A nanobody against VPS26, substitution by substitution

The nanobody covers a patch of beta strands on VPS26, retromer complex component B, from birds (Neognathae). On this surface, aromatic and aliphatic side chains lie among positively charged arginines. All structures and changes in binding described here are computed, not measured in the lab.

Target sequence: KDLARPGEFTQSQTFDFEFTHVEKPYESYTGQNVKLRYFLRATVSRRLNDVVKEMDIVVHTLSTYPELNSSIKMEVGIEDCLHIEFEYNKSKYHLKDVIVGKIYFLLVRIKIKHMEIDIIKRETTGTGPNVYHENDTIAKYEIMDGAPVRGESIPIRLFLAGYELTPTMRDINKKFSVRYYLNLVLIDEEERRYFKQQEVVLWRKGDIVRKSMSHQAAIASQRFEGTSSHTEAKTPSQPAENNGRQ

Starting nanobody: EVQLVESGGGVVQPGRSLRLSCAASGFTLSDNAIHWVRQAPGKGLEWIGYIIPFGETGYNPSLKSLVTISRDDSTNTLYLQMNSLRAEDTAIYYCAKALADVAAPPGIDFLAYWGKGTLVTVSS

The two are predicted to dock like this:
């Protein structure tokens, strides 16, 4: 971590460095009220003022397909007016996945003028009695082109790759969570809103990764060019900070 | 099994405030739409309002200035705050859950799970 001994610099110098076995327990995250950053910090210690330079590093948590990934089947029923059954094919999706589902109309005695699936991100920050929530509708996917009738089936194919999504994060360092919900919404001609909300888990799929010194390692090994003093480089792991609002 | 238990009713003078509670078990309040409904003596059921996931509320327009619905997710408890109570607010007050989540006045007939109610009497 120390790159040079104390002394005077009279010319530009280049120092090589390497960090091995760095703990990265969480993915990098930038939200509305919280950030979780990883960065290199080079510090040149001086008698009065330190010179500090930082370079951010993006850390992703990669996963493989989950062992248990059951479909989600649900019903929405209003006696004598509306009865639908619907299904999402999984409970867990990778960030570039396709949500495949089906809506089957068993009874439709009201005219539905609009139907959509919303993707909602809920960022929760804070601890104990001071918990704050921020909800962000990431997407609205219209799933109706014309009013449905009894016996009709409407397929769902919602491509996640078109949206800027991050993985589900639960109770990160006891400071924040990021959770996702699919919300089926129907609106009738009298502007009544029927809905069914369901939590889903999002995860980042790992690609085939070559074990060569990755682009990230190469970037992190860039030489730090100092104009004076001593240089110190580190890679701190920092938990989310609470910037909550209600 | 789904259960709803109302409490906090009683005799109260006109002009005063009262907060009713509804303890829920068998499901998570914050994941569902929940409604308050009342029935005055000799009258039909009257919808008061709802609260749905993430805290959105909606109210009967005739009662909107008099009531506030809230919930405490840590205790799974729903509240109805009533202000400036009048004699016509005398009723049995219920919390209720429909089979389908609805952010609108439901047809009262579609509320499937009910508590036993709590009586509020407004009299001097």
């Amino acid at each position: 971590k120390d790159l040079a001994r104390p002394g005077e610099f009279t010319q530009s110098q280049t120092f090589d460095f390497e960090f091995t076995h760095v703990e990265k327990p969480y993915e990098s995250y930038t939200g509305q009220n919280v950030k979780l950053r990883y960065f290199l910090r080079a510090t040149v210690s001086r008698r009065l003022n330190d010179v500090v330079k930082e370079m951010d590093i993006v850390v992703h948590t990669l996963s493989t397909y989950p062992e248990l990934n059951s479909s989600i089947k649900m019903e929405v029923g209003i006696e004598d007016c509306l009865h639908i059954e619907f299904e999402y094919n999984k409970s867990k999706y990778h960030l570039k996945d396709v949500i495949v589902g089906k809506i089957y109309f068993l009874l439709v005695r009201i005219k539905i003028k609009h139907m959509e699936i919303d993707i909602i991100k809920r960022e929760t920050t804070g601890t104990g009695p001071n918990v704050y929530h921020e909800n962000d509708t990431i997407a609205k996917y219209e799933i109706m082109d014309g009013a449905p009738v009894r016996g009709e089936s409407i397929p769902i194919r919602l491509f996640l790759a078109g949206y800027e999504l991050t993985p589900t994060m639960r109770d990160i360092n006891k400071k924040f969570s990021v959770r996702y919900y699919l919300n089926l919404v129907l609106i009738d001609e009298e502007e009544r809103r029927y809905f069914k909300q369901q939590e889903v888990v999002l995860w980042r799929k790992g690609d085939i990764v070559r074990k060569s010194m990755s682009h990230q390692a190469a970037i992190a090994s860039q030489r730090f060019e100092g104009t004076s003093s001593h240089t110190e480089a580190k890679t701190p792991s920092q938990p989310a900070e609470n910037n909550g609002r209600q | 099994e789904v259960q709803l238990v109302e409490s906090g009713g009683g005799v109260v003078q006109p002009g005063r405030s009262l907060r009713l509670s509804c303890a829920a078990s068998g499901f998570t309040l914050s994941d569902n739409a929940i409604h308050w409904v009342r029935q005055a003596p000799g009258k039909g059921l009257e919808w008061i309002g709802y609260i749905i996931p993430f805290g959105e509320t909606g109210y009967n327009p005739s009662l909107k200035s008099l009531v506030t619905i809230s919930r405490d997710d840590s205790t799974n408890t729903l509240y109805l705050q009533m202000n400036s109570l009048r004699a016509e607010d005398t009723a049995i007050y219920y919390c209720a859950k429909a089979l389908a989540d609805v952010a609108a006045p439901p047809g009262i007939d579609f509320l499937a799970y009910w508590g036993k109610g709590t009586l509020v009497t407004v009299s001097s």

Residues are numbered sequentially along each chain, not by an antibody scheme. At the start, the binder's CDR2 loop rests Ile52 and Pro53 on target Phe195, sets Phe54 against a patch around target Tyr181, and pairs Glu56 with target Arg193. The CDR3 loop forms backbone hydrogen bonds with the strand carrying target Arg193 and Phe195, and also reaches the region around target Ile78. Each design is built from the best design so far and compared with it.

1. P53V+D101N changes binder residues that both lie against target Phe195. Asp101 also hydrogen-bonds to that residue's backbone and forms a salt bridge with target Lys196. The variant is predicted to bind less tightly than the starting design, which is retained. No reliable bound structure emerges, so contacts cannot explain the loss or assign it to either substitution.

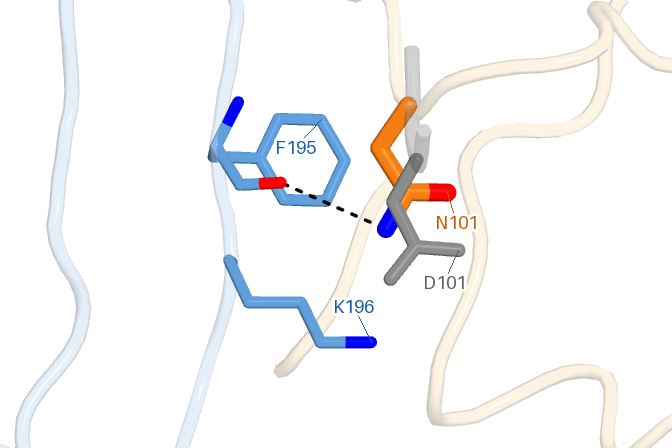
D101N beside target Phe195 and Lys196, with the old side chain gray, the new one orange and target residues blue. Throughout, dashed lines are the polar contacts of just the one model drawn; the text counts only contacts that most of the models share.

2. L99P+D101N combines the same change at Asp101 with replacement of binder Leu99, which only grazes target Gly77. For predicted binding, the pair is beneficial, and both are carried forward. Asn101 loses the salt bridge but keeps its backbone bond and packing with target Phe195, while Pro99 remains peripheral. Binder Asp31 gains a backbone hydrogen bond to target Gln197, binder Phe110 trades target Glu79 for Tyr194, and binder Ala100 leaves target Val76. Proline may stiffen the loop in a useful shape, although its effect is not isolated. Since Asn101 is acceptable here, P53V becomes the likelier cause of the previous loss.

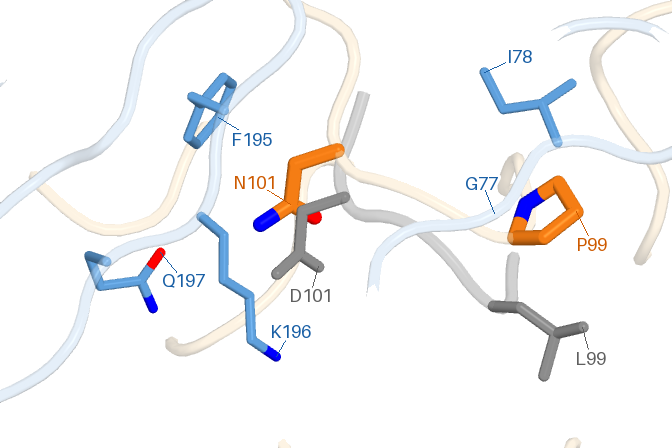
L99P+D101N with target Gly77, Ile78, Phe195, Lys196 and Gln197.

3. I52Y+F110E alters binder Ile52, which sits on target Phe195, and binder Phe110, which touches target Ile78, Cys81 and Tyr194. Relative to the best design so far, the pair makes the modelled interaction far weaker and is dropped. The binder cannot be placed with confidence. Tyrosine may be too bulky, or glutamate may bring charge into nonpolar surroundings.

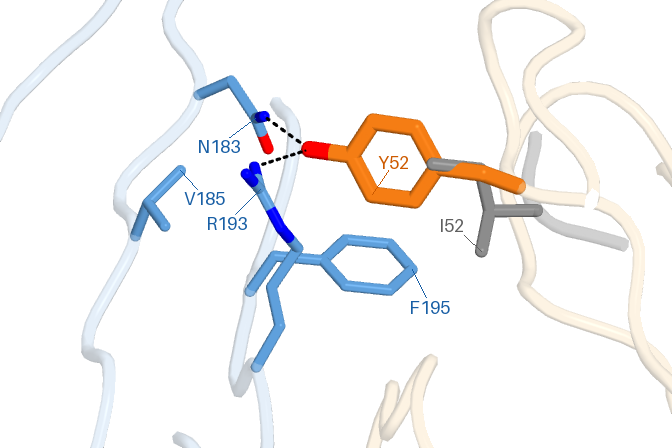
I52Y with target Asn183, Val185, Arg193 and Phe195.

4. E56N replaces the binder glutamate that forms a salt bridge with target Arg193. Predicted engagement of the target wanes sharply, so Glu56 stays. There is no dependable structure to inspect, but asparagine is shorter and uncharged, which suggests that the ion pair matters.

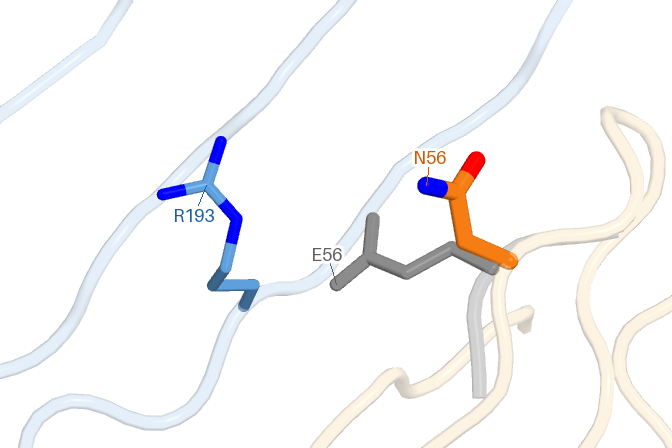
E56N beside target Arg193.

5. F110L exchanges the binder ring lying against target Ile78, Cys81 and Tyr194 for a smaller hydrophobic side chain. The variant is predicted to bind more tightly and becomes the best design so far. Leu110 rests against target Arg192 and Tyr194, and may fit there more easily than a rigid ring. The gain comes despite binder Arg71 approaching the similarly charged target Arg122.

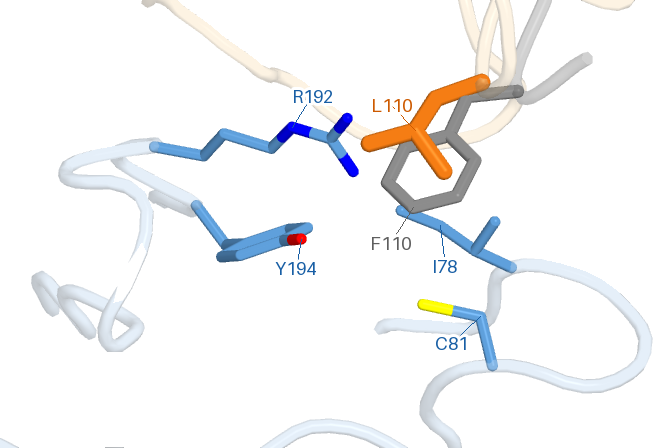
F110L with target Ile78, Cys81, Arg192 and Tyr194.

6. A100L enlarges binder Ala100, which now touches target Ile78. For computed binding, the substitution is essentially inconsequential, and it is not kept. Leu100 reaches target Val76, Gly77, Ile78, Leu82 and Tyr194, while binder Ala98 and Leu110 also meet Ile78. There is apparently room for leucine, but more contact need not mean better predicted binding.

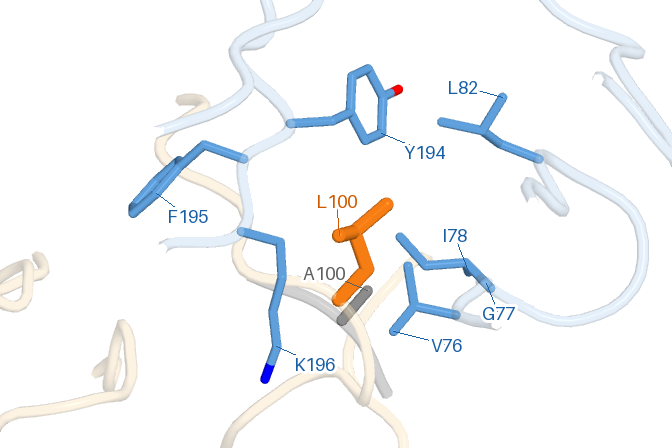
A100L with target Val76, Gly77, Ile78, Leu82 and Tyr194.

7. P53D+A100L repeats that enlargement and replaces binder Pro53, which lies against target Phe195 and Gln197. The pair makes the predicted interaction far weaker and is set aside. Leu100 packs much as before and Asp53 still touches target Phe195, but no longer Gln197. Binder Phe54 loses its backbone hydrogen bond to target Asn135 and its contact with Tyr181, and binder Leu110 leaves target Tyr194, although binder Asn101 adds a hydrogen bond to the Phe195 backbone. Because A100L alone changes little, P53D is probably responsible, perhaps by loosening CDR2 or placing charge against an aromatic ring.

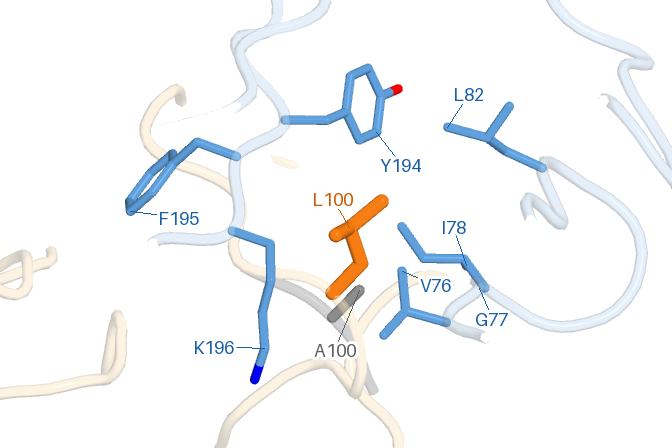
A100L with target Val76, Ile78, Leu82, Tyr194 and Phe195.

8. A33I+A100G enlarges binder Ala33, a CDR1 residue touching target Phe195, and removes the Ala100 methyl group that meets target Ile78. Modelled engagement falls steeply, and both alanines stay. No trustworthy complex results. Crowding by isoleucine and extra flexibility from glycine are both plausible, and this design cannot separate them.

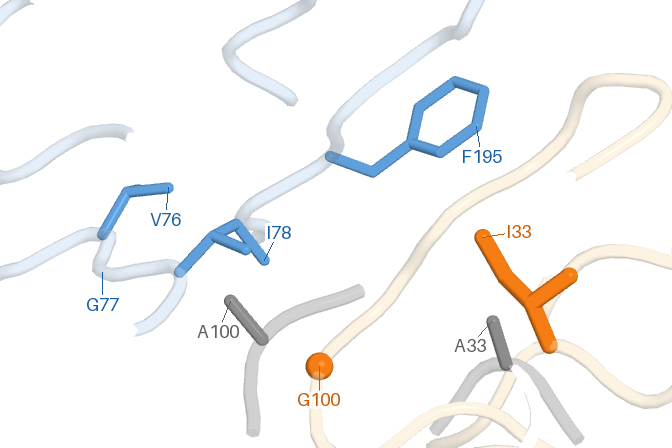
A33I+A100G with target Val76, Gly77, Ile78 and Phe195.

9. A103W+D109V changes binder Ala103, which lies against target Arg193 and pairs with its backbone, and binder Asp109, which forms a salt bridge with target Arg192. The variant is expected to bind far less tightly than the best design so far and is discarded. Its placement is uncertain. Tryptophan might obstruct the close backbone pairing, while valine cannot form the salt bridge.

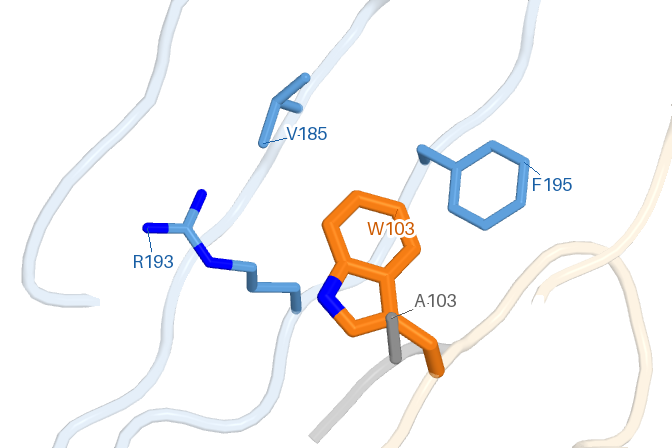
A103W with target Val185, Arg193 and Phe195.

10. D31T+F54L alters binder Asp31, now only brushing target Gln197, and binder Phe54, which contacts target Ile120, Arg122, Asn135, Tyr181 and Gln197. For predicted binding, the pair makes little difference, and it is not adopted. Thr31 has no lasting contact. Leu54 keeps the packing except at Asn135, retains the backbone hydrogen bond there, and adds one to Arg122, which is no longer close to binder Arg71. Leucine seems able to stand in for the ring, at least alongside Thr31.

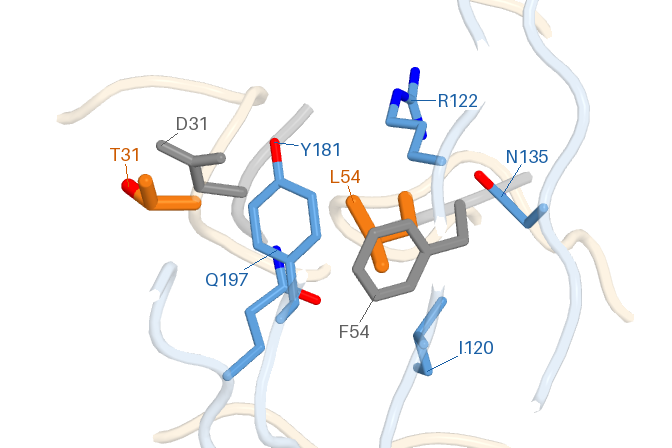
D31T+F54L with target Ile120, Arg122, Asn135, Tyr181 and Gln197.

11. F54E puts an acid where the same binder ring meets target Ile120, Tyr181 and their neighbours. Relative to the best design so far, it makes the computed interaction far weaker, so Phe54 remains. No convincing bound arrangement is found. Together with the leucine variant, this suggests that the site needs a hydrophobic side chain, even with target Arg122 nearby.

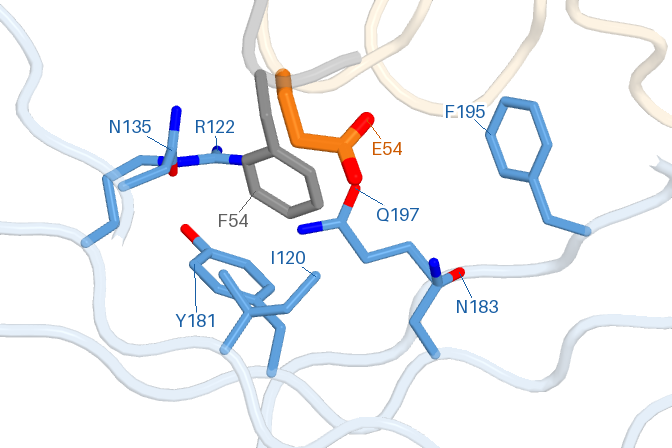
F54E with target Ile120, Arg122, Asn135, Tyr181 and Gln197.

12. A104K replaces the small binder residue resting on target Arg192 with a long, positive one. Predicted engagement wanes, and Ala104 is retained. Lys104 touches target Glu191 and Arg192 without forming a salt bridge, and binder Phe54 loses contact with target Arg122. Repulsion from Arg192 is a possible reason.

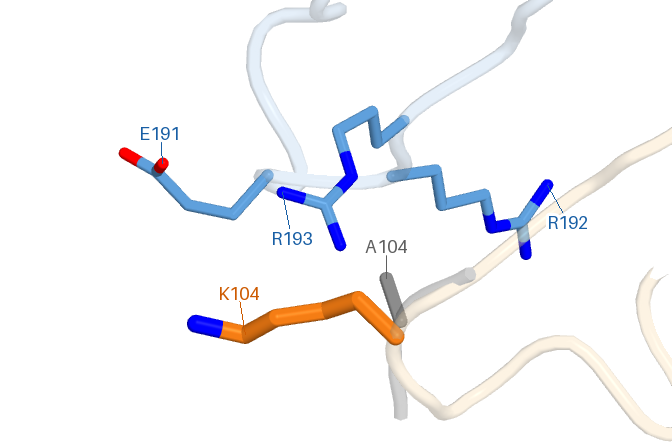
A104K with target Glu191, Arg192 and Arg193.

13. D109G removes the binder side chain paired with target Arg192. The variant is predicted to bind far less tightly, so Asp109 stays. Gly109 makes no persistent contact with the target. The lost salt bridge is the simplest explanation and also fits design 9, though glycine may loosen the loop as well.

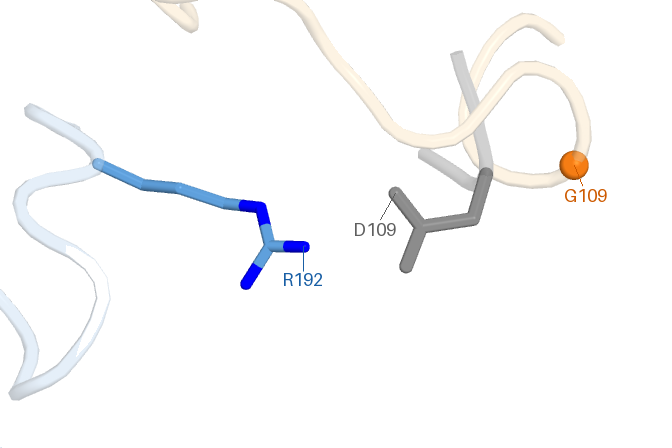
D109G beside target Arg192.

14. I52L+G55D reshapes binder Ile52, on target Phe195, and adds a side chain at binder Gly55, which has no stable target contact. For modelled binding, the pair is beneficial, and both are carried forward. Leu52 stays on Phe195, while Asp55 forms a salt bridge with target Arg122 and a hydrogen bond with target Asn135. Binder Ala33 and Leu110 lose touch with target Phe195 and Tyr194, respectively. The new polar contacts could explain the gain, but neither substitution is tested alone.

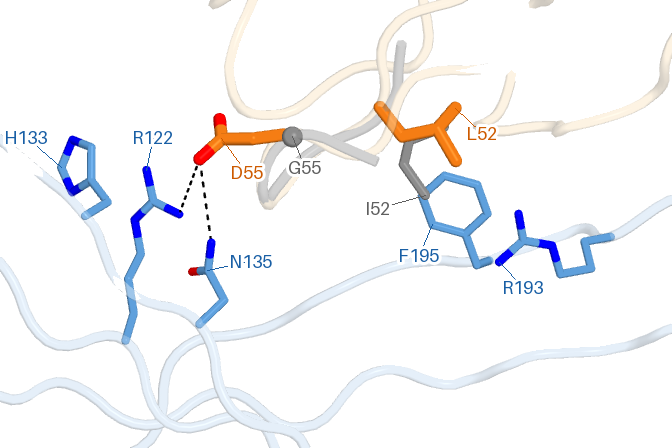
I52L+G55D with target Arg122, His133, Asn135, Arg193 and Phe195.

15. P99K+A100G changes binder Pro99, which skims target Gly77, and binder Ala100, which touches target Ile78. Predicted engagement weakens, and neither is kept. Lys99 lies against target Glu79, while Gly100 only grazes target Gly77 and Ile78. Binder Ala33 regains target Phe195, but binder Asn101 loses a hydrogen bond to target Gln197. Both substitutions could make CDR3 more flexible and so costlier to order on binding.

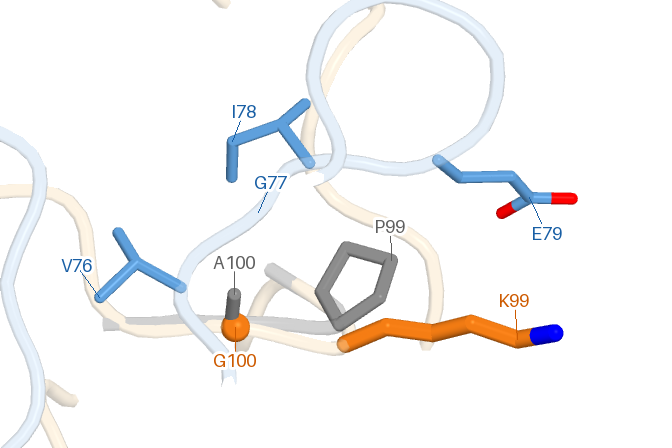
P99K+A100G with target Val76, Gly77, Ile78 and Glu79.

The best design overall is design 14, which carries I52L+G55D+L99P+D101N+F110L. Its predicted binding is far better than that of the start, and its interface is modelled with confidence.

Final nanobody: EVQLVESGGGVVQPGRSLRLSCAASGFTLSDNAIHWVRQAPGKGLEWIGYILPFDETGYNPSLKSLVTISRDDSTNTLYLQMNSLRAEDTAIYYCAKAPANVAAPPGIDLLAYWGKGTLVTVSS

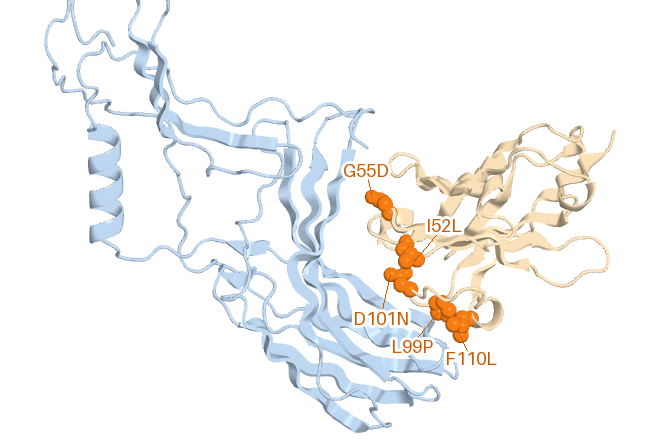
The whole final complex, with the target pale blue, the binder pale orange and side chains that differ from the start as orange spheres.

The predictions favor a binder that combines backbone pairing, hydrophobic packing and well-placed acids. Binder Asn101 and Ala103 pair with the backbone of target Phe195 and Arg193, while Val102 between them rests on target Tyr194. Binder Leu52 and Pro53 cover target Phe195, and position 54 suits phenylalanine, or probably leucine, against target Ile120 and Tyr181. Leucine is preferred to phenylalanine at binder position 110. Binder Asp55, Glu56 and Asp109 meet target Arg122, Arg193 and Arg192, respectively, with the most direct evidence for Glu56 and Asp109.

The predictions disfavor removing those last two acids, adding lysine at binder position 104, or placing an acid at packing position 54, and probably at 53 or 110. Bulky residues at binder positions 33, 52 and 103 and a more flexible 99–100 segment also look unfavorable, though these appear only in combinations. On this surface, negative charge appears useful where it reaches an arginine without displacing a hydrophobic contact.